Engineer: A tyrosine sits on a loop beside the largely hydrophobic helices of this site. The target is a DUF2513 domain-containing protein from Azospirillum, and the binder is a nanobody, numbered sequentially along its chain.

Target: MPKPQYSSRLMVQGYLTQDQIMLLLTADPGTGEVYTQSADAPCAAPEWLVVECHDRGLITPGDGPGRWRLSPDGWDAWNALLD

Starting nanobody: EVQLVESGGGLVQPGGSLRLSCAASGRTFIILSMAWYRQAPGKGRELVAGITIVGTTRYADSVKGRFTISRDNAKNTLYLQMNSLRPEDTAVYYCAATAIDSTATRVRINEKDRYWGQGTLVTVSS

Folding the sequences together gives this model.
């Protein structure tokens, strides 16, 4: 019996690691693009973190290779962190 | 627990400038974001400008191009440079911060704490 996807979205808003929070906070408020490609960024985004955030539905592919942006669930988390 | 103390308010003529400061202090916290809010008499409190721990800024449309938010990480101090002030900028300006426990390895996003200063009055008048 399939369960509603709503539980997964609520789980995303339940708990985040400090690393996940830092990546989400890099998002541009207008485009949602997160910093995933720069080793010099204050909150460096190693591949394992990008994969983790994507697997949790927080980020989705952006405009081009290696670029990522907030998903709808990511935006919900971002707003909750700032609110 | 985080304590926020604002300073720099005062009386200024239209077209003038002021620089607000907000000193943050406390132990065992990570400040995720800081922001300036303002409240004019008889109105609700509105966001003026915000800055995150990673340096991303946001501004209310009414202040874009005139106000600049910045943060001095070494001093845990938030600034608001206000240029080209108008009478409608008259309000009590509040510093706000959103923080989490620095020792937490997992953070429930609705368990963050929001802290407020006592406010500093800015009056823009001829």
């Amino acid at each position: 019996m399939p369960k509603p996807q709503y539980s997964s979205r609520l789980m995303v808003q339940g708990y985040l690691t400090q690393d996940q929070i830092m990546l989400l906070l890099t998002a541009d408020p207008g485009t949602g693009e997160v910093y995933t490609q720069s080793a010099d960024a204050p909150c460096a985004a190693p591949e394992w973190l990008v994969v983790e955030c994507h697997d949790r539905g927080l980020i989705t592919p952006g405009d081009g290779p290696g670029r990522w942006r907030l998903s709808p669930d990511g935006w919900d988390a971002w707003n909750a962190l700032l609110d | 627990e985080v304590q926020l103390v604002e300073s720099g308010g005062g009386l200024v003529q239209p077209g003038g400038s002021l620089r607000l400061s907000c000193a943050a202090s406390g132990r065992t916290f990570i400040i995720l974001s800081m922001a300036w809010y303002r409240q004019a008499p008889g109105k609700g409190r509105e966001l003026v400008a915000g800055i995150t721990i990673v340096g991303t800024t946001r501004y209310a449309d009414s202040v874009k191009g005139r106000f600049t938010i910045s943060r001095d990480n070494a001093k845990n101090t938030l600034y608001l440079q206000m240029n080209s002030l108008r009478p409608e900028d008259t309000a009590v300006y509040y510093c706000a911060a959103t923080a989490i426990d620095s020792t937490a390895t997992r953070v429930r996003i609705n368990e963050k704490d929001r802290y407020w200063g006592q406010g500093t009055l800015v009056t823009v008048s001829s």

How do they meet?

Analyst: That tyrosine, Tyr15, lies against Arg106 and Arg108 of the binder's CDR3, a loop whose backbone hydrogen-bonds to target Leu16 and Gln18. CDR1 and CDR2 cover the target helix around Leu25. All structures and binding outcomes here are predictions, with no measurements behind them.

Engineer: With that as the template, what does I109K in CDR3 do?

Analyst: Predicted binding is reduced. Ile109 rests against target Ala80 and Leu81, whereas the mutant has no reliable docked position. A charge probably suits that nonpolar patch poorly.

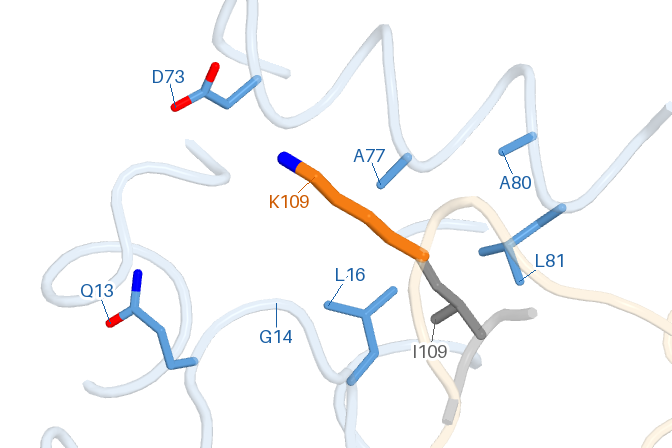
I109K near target Ala80 and Leu81, with the old side chain gray, the new one orange and target residues blue. In every panel, a dashed line is a polar contact in that particular model; the text counts only contacts that most of the models share.

Engineer: What about L32W in CDR1 with R108S in CDR3?

Analyst: The pair underperforms in silico. In the template, Leu32 contacts target Ile21 and Leu25, and Arg108 contacts target Tyr15; the mutant cannot be placed with confidence. Tryptophan may crowd the helix, or serine may be too short to cover the tyrosine.

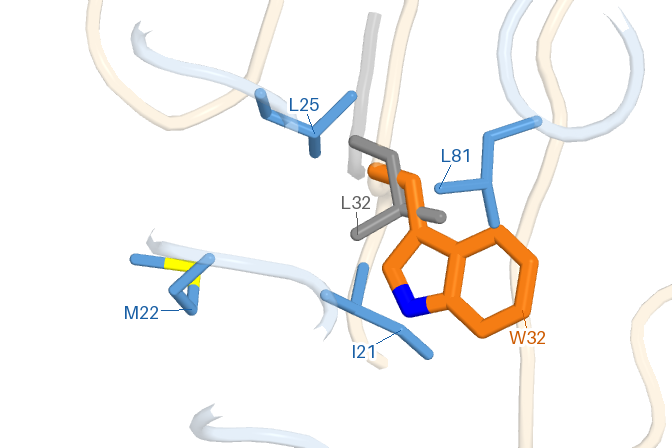
L32W beside target Ile21, Met22, Leu25 and Leu81.

Engineer: And V54I in CDR2 with T105Y in CDR3?

Analyst: Predicted affinity is lower, and the binding mode becomes uncertain. Val54 sits on target Leu25 and Thr26, while Thr105 only grazes target Leu16, Thr17 and Gln18. Both mutations add bulk, and either could be responsible.

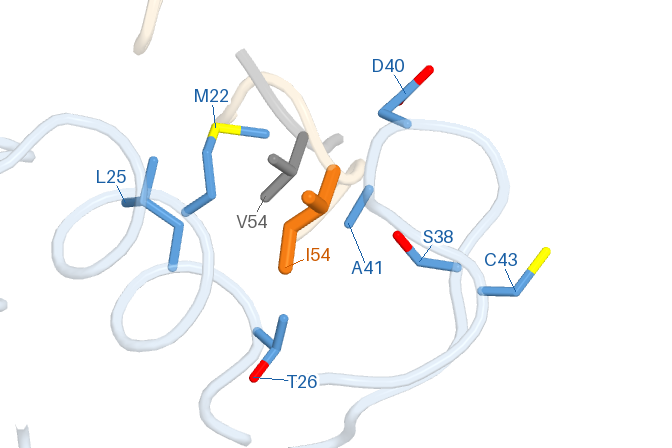
V54I near target Met22, Leu25 and Thr26.

Engineer: How do T28G in CDR1 and D113S in CDR3 fare?

Analyst: The calculation favors them, and both enter the template. Neither position touches the target consistently, before or after. Elsewhere, binder Thr56 gains a hydrogen bond to the target's Leu25 backbone, and binder Arg58 meets target Pro29. The effect may be indirect, through loop shape, but the contacts don't show how.

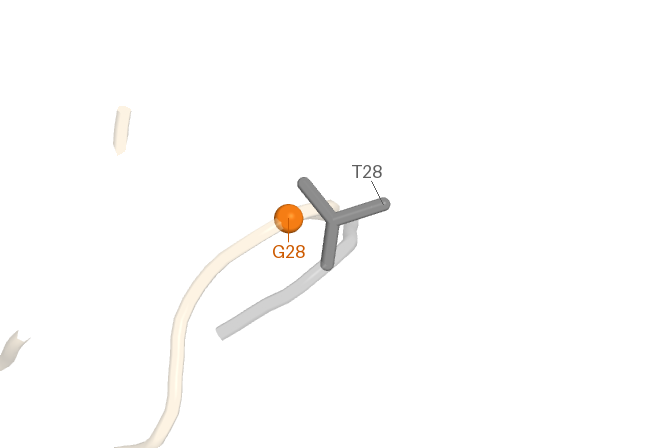
T28G, with no target residue close enough to draw.

Engineer: What happens with K112V in CDR3?

Analyst: Predicted binding is improved, so Val112 is carried forward. Lys112 contacts target Ala80 and Leu81 and hydrogen-bonds to the Ala80 backbone, while valine merely brushes them. However, binder Ser33 now reaches target Leu82, and binder Thr98 settles against target Leu81, hydrogen-bonding to its backbone. Removing the long lysine may let these residues approach the helix.

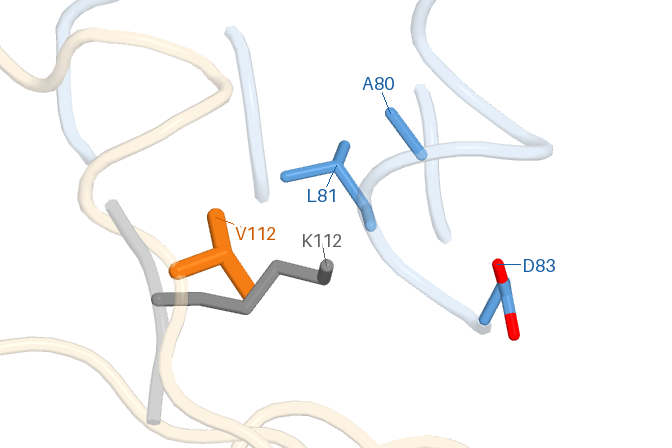
K112V beside target Ala80, Leu81 and Asp83.

Engineer: And N110G, in the same loop?

Analyst: Predicted binding is essentially unchanged, and the template keeps Asn110. Neither asparagine nor glycine makes a lasting target contact here, which fits that result.

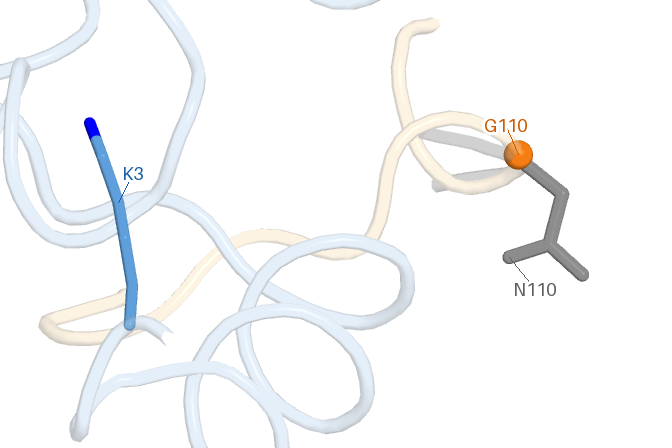
N110G with target Lys3.

Engineer: What about S33I in CDR1 plus T56V in CDR2?

Analyst: This mutant is disfavored by the calculation. Ser33 touches target Leu82, and isoleucine adds target Leu25 and Leu81. Valine trades Thr56's hydrogen bonds to the target's Leu25 and Thr26 backbone for contact with Thr26 and Pro29. Binder Leu32 and Ile109 gain contacts, but binder Arg58 and Thr98 lose packing against target Leu82, and Thr98 against Leu81 too. New contacts may be displacing useful ones, though neither mutation is isolated.

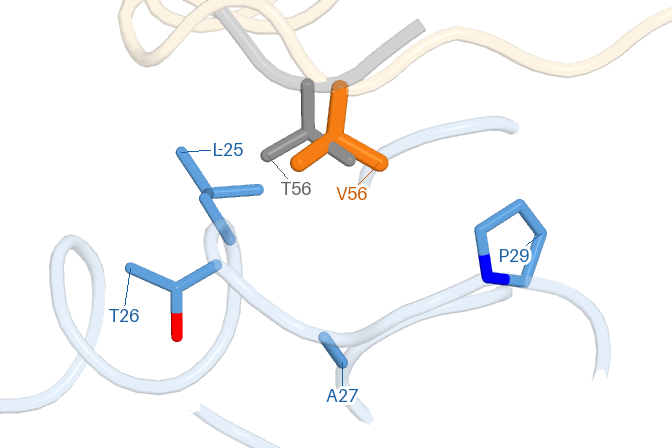
T56V near target Leu25, Thr26, Ala27 and Pro29.

Engineer: How does T56W do alongside V112I?

Analyst: It underperforms in silico. Tryptophan shifts the hydrogen bonds to the backbone of target Thr26 and Ala27 and spreads over Ala27, Asp28 and Pro29. Ile112 sits more firmly than valine on target Leu81. Meanwhile, binder Thr52 loses target Leu25 and binder Arg58 loses target Pro29, so the large ring may be unseating its CDR2 neighbors.

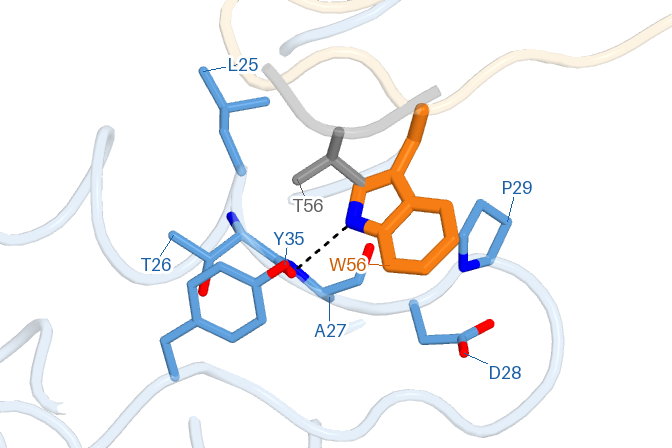
T56W beside the target stretch from Leu25 to Pro29.

Engineer: And I109E with R114F, both in CDR3?

Analyst: Predicted affinity is far lower, and no dependable complex emerges. The template has Ile109 against target Ala80 and Arg114 in a salt bridge with target Asp83. Glutamate brings charge to a nonpolar patch, and phenylalanine cannot form the bridge; both may contribute.

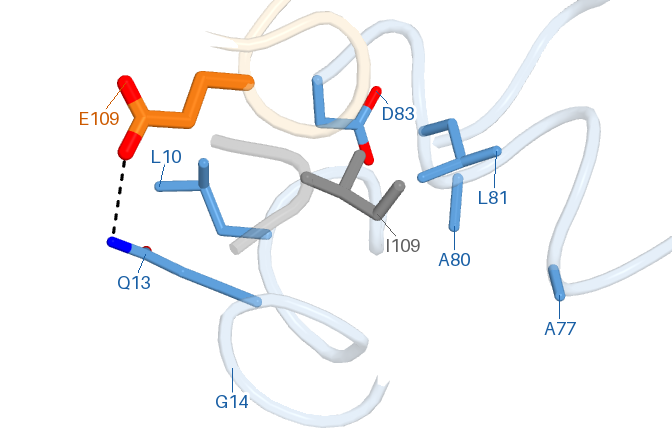
I109E near target Ala77, Ala80, Leu81 and Asp83.

Engineer: What does T105Q do in CDR3?

Analyst: It performs about the same in silico, so Thr105 stays. Like threonine, glutamine only skims target Leu16, Thr17 and Gln18, suggesting that neither side chain contributes much.

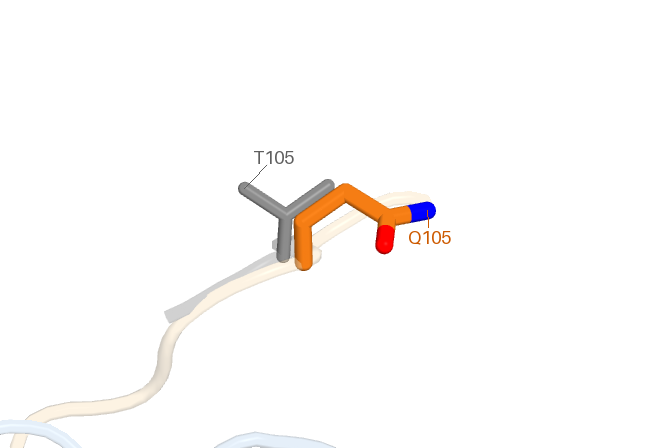
T105Q, with no target residue within drawing range.

Engineer: What about T56L alone?

Analyst: Predicted binding is reduced. Leucine touches target Thr26 but has no hydroxyl to keep threonine's hydrogen bonds, and binder Thr52 again loses target Leu25. The longer side chain may fit this turn poorly.

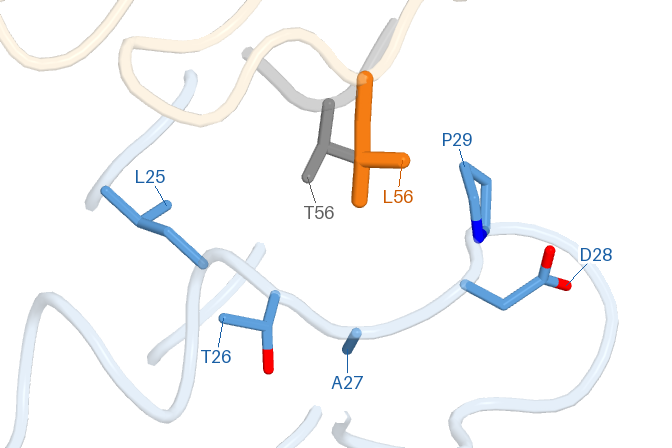
T56L near target Leu25, Thr26 and Pro29.

Engineer: And T52R in CDR2 with R106L in CDR3?

Analyst: The calculation strongly disfavors them and gives no trustworthy binding mode. In the template, Thr52 lies against target Leu25 and Arg106 against target Tyr15. A long, charged residue may not fit beside Leu25, or leucine may be a poor substitute for arginine along the aromatic ring.

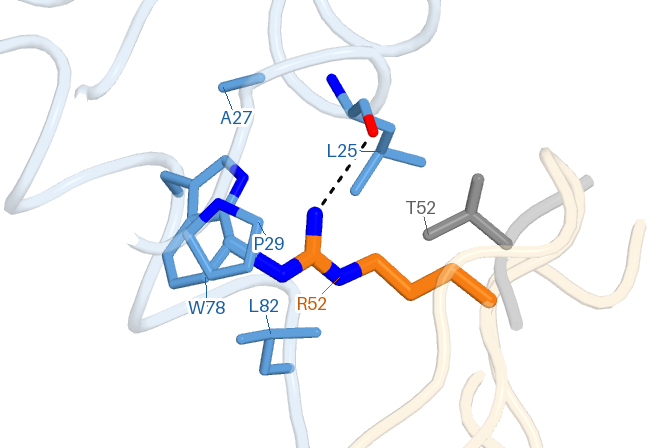
T52R among target Leu25, Pro29, Trp78 and Leu82.

Engineer: How about L32V in CDR1 with A104T in CDR3?

Analyst: Predicted affinity is lower. Val32 keeps target Leu25 but no longer reaches Ile21, while Thr104 preserves alanine's backbone hydrogen bond to target Gln18. Binder Ser33 and Ile109 gain hydrogen bonds to the target backbone, but binder Thr98 loses target Leu82. The shorter reach at position 32 is a plausible cause, though it isn't isolated.

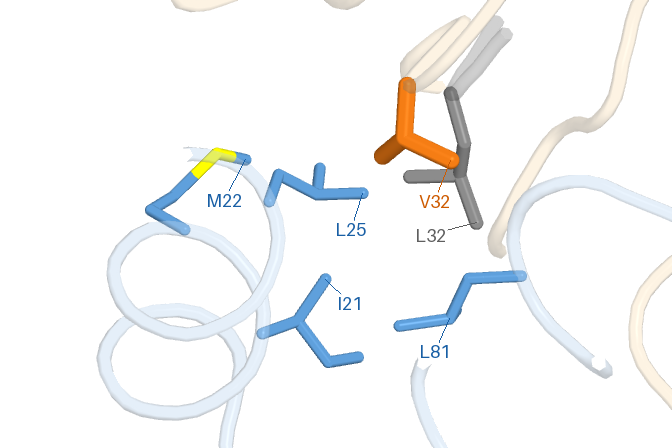
L32V beside target Ile21, Met22 and Leu25.

Engineer: What happens when T56V is paired with I109M?

Analyst: This mutant outperforms the template in silico and replaces it. Val56 again exchanges hydrogen bonds for contact with target Thr26 and Pro29. Where Ile109 touches only target Ala80, methionine reaches Val12, Leu16, Ala80 and Leu81, and binder Val112 also closes onto that leucine. Methionine's flexible, nonpolar chain seems to fill the patch better. T56V also appears in a disfavored pair, which hints that methionine matters, but their shares remain unresolved.

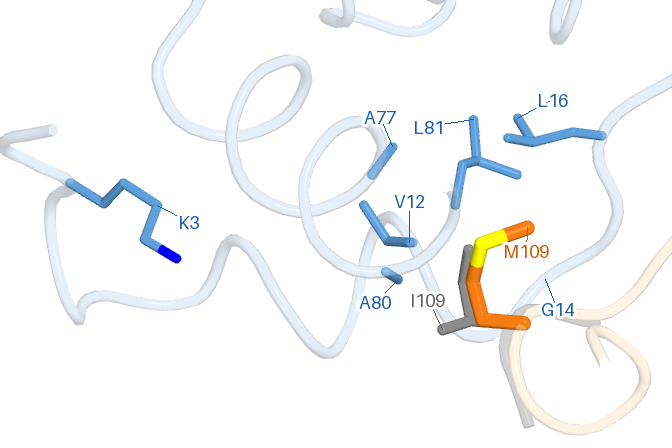
I109M among target Val12, Leu16, Ala80 and Leu81.

Engineer: From there, what does V56L do?

Analyst: Predicted binding is reduced. Leucine keeps target Pro29 but swaps Thr26 for Ala27, and binder Met109 adds target Ala77. Valine's compact shape apparently suits the end of the Leu25 helix better.

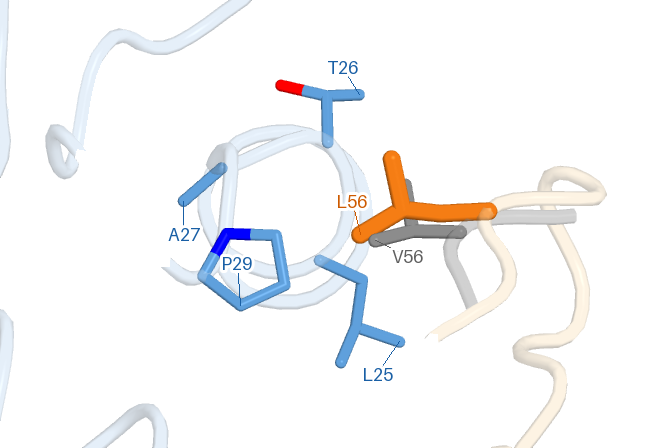
V56L near target Thr26, Ala27 and Pro29.

Engineer: And V56Y?

Analyst: Predicted affinity is much lower. Tyrosine keeps valine's partners and adds target Ala27 and Asp28. Binder Arg58 gains a salt bridge with target Asp83 but leaves Pro29 and Leu82, and binder Thr98 loses its packing against target Leu81. The ring seems to win local contact at the expense of the wider fit.

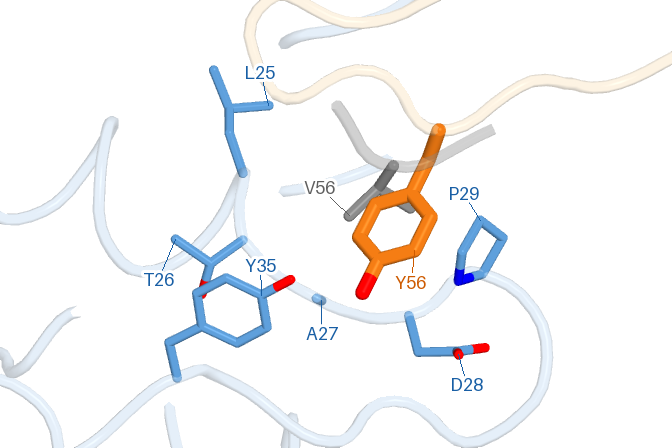
V56Y beside target Thr26, Ala27, Asp28 and Pro29.

Engineer: Which design comes out best overall?

Analyst: The template carrying T28G, T56V, I109M, K112V and D113S. Its predicted binding is greatly improved over the start, with moderate confidence in the modelled interface.

Its sequence: EVQLVESGGGLVQPGGSLRLSCAASGRGFIILSMAWYRQAPGKGRELVAGITIVGVTRYADSVKGRFTISRDNAKNTLYLQMNSLRPEDTAVYYCAATAIDSTATRVRMNEVSRYWGQGTLVTVSS

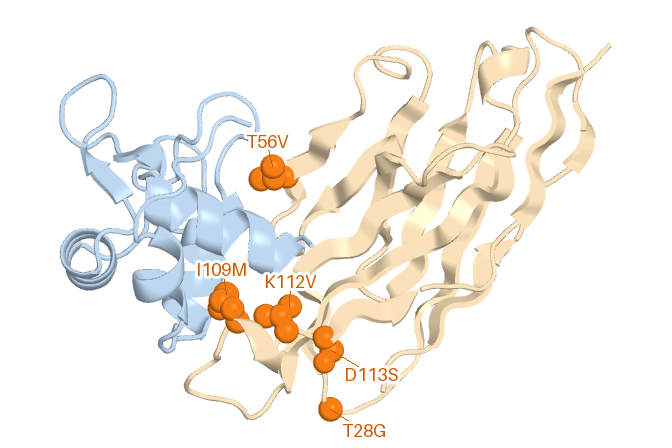
The whole final complex, with the target pale blue, the binder pale orange and side chains that differ from the start as orange spheres.

Engineer: So what does this target want from a binder?

Analyst: The predictions favor nonpolar coverage of its helices, with CDR3 running along its tyrosine loop. Binder Leu32, Thr52, Ile53 and Val54 cover the target helix from Ile21 to Thr26. The backbone of binder Ser102, Ala104 and Val107 hydrogen-bonds to target Gln18 and Leu16, while binder Arg106 and Arg108 meet target Tyr15 and binder Arg114 pairs with target Asp83. Those roles rest on modelled contacts and, at most, paired mutations.

The calculation also favors a flexible hydrophobic side chain at binder position 109, valine over lysine at 112, and a small, beta-branched valine or threonine at 56. It disfavors charge at 109 and leucine or aromatics at 56. Added contacts tend not to improve predicted binding when they pull binder Thr52, Arg58 or Thr98 away from target Leu25, Pro29, Leu81 and Leu82.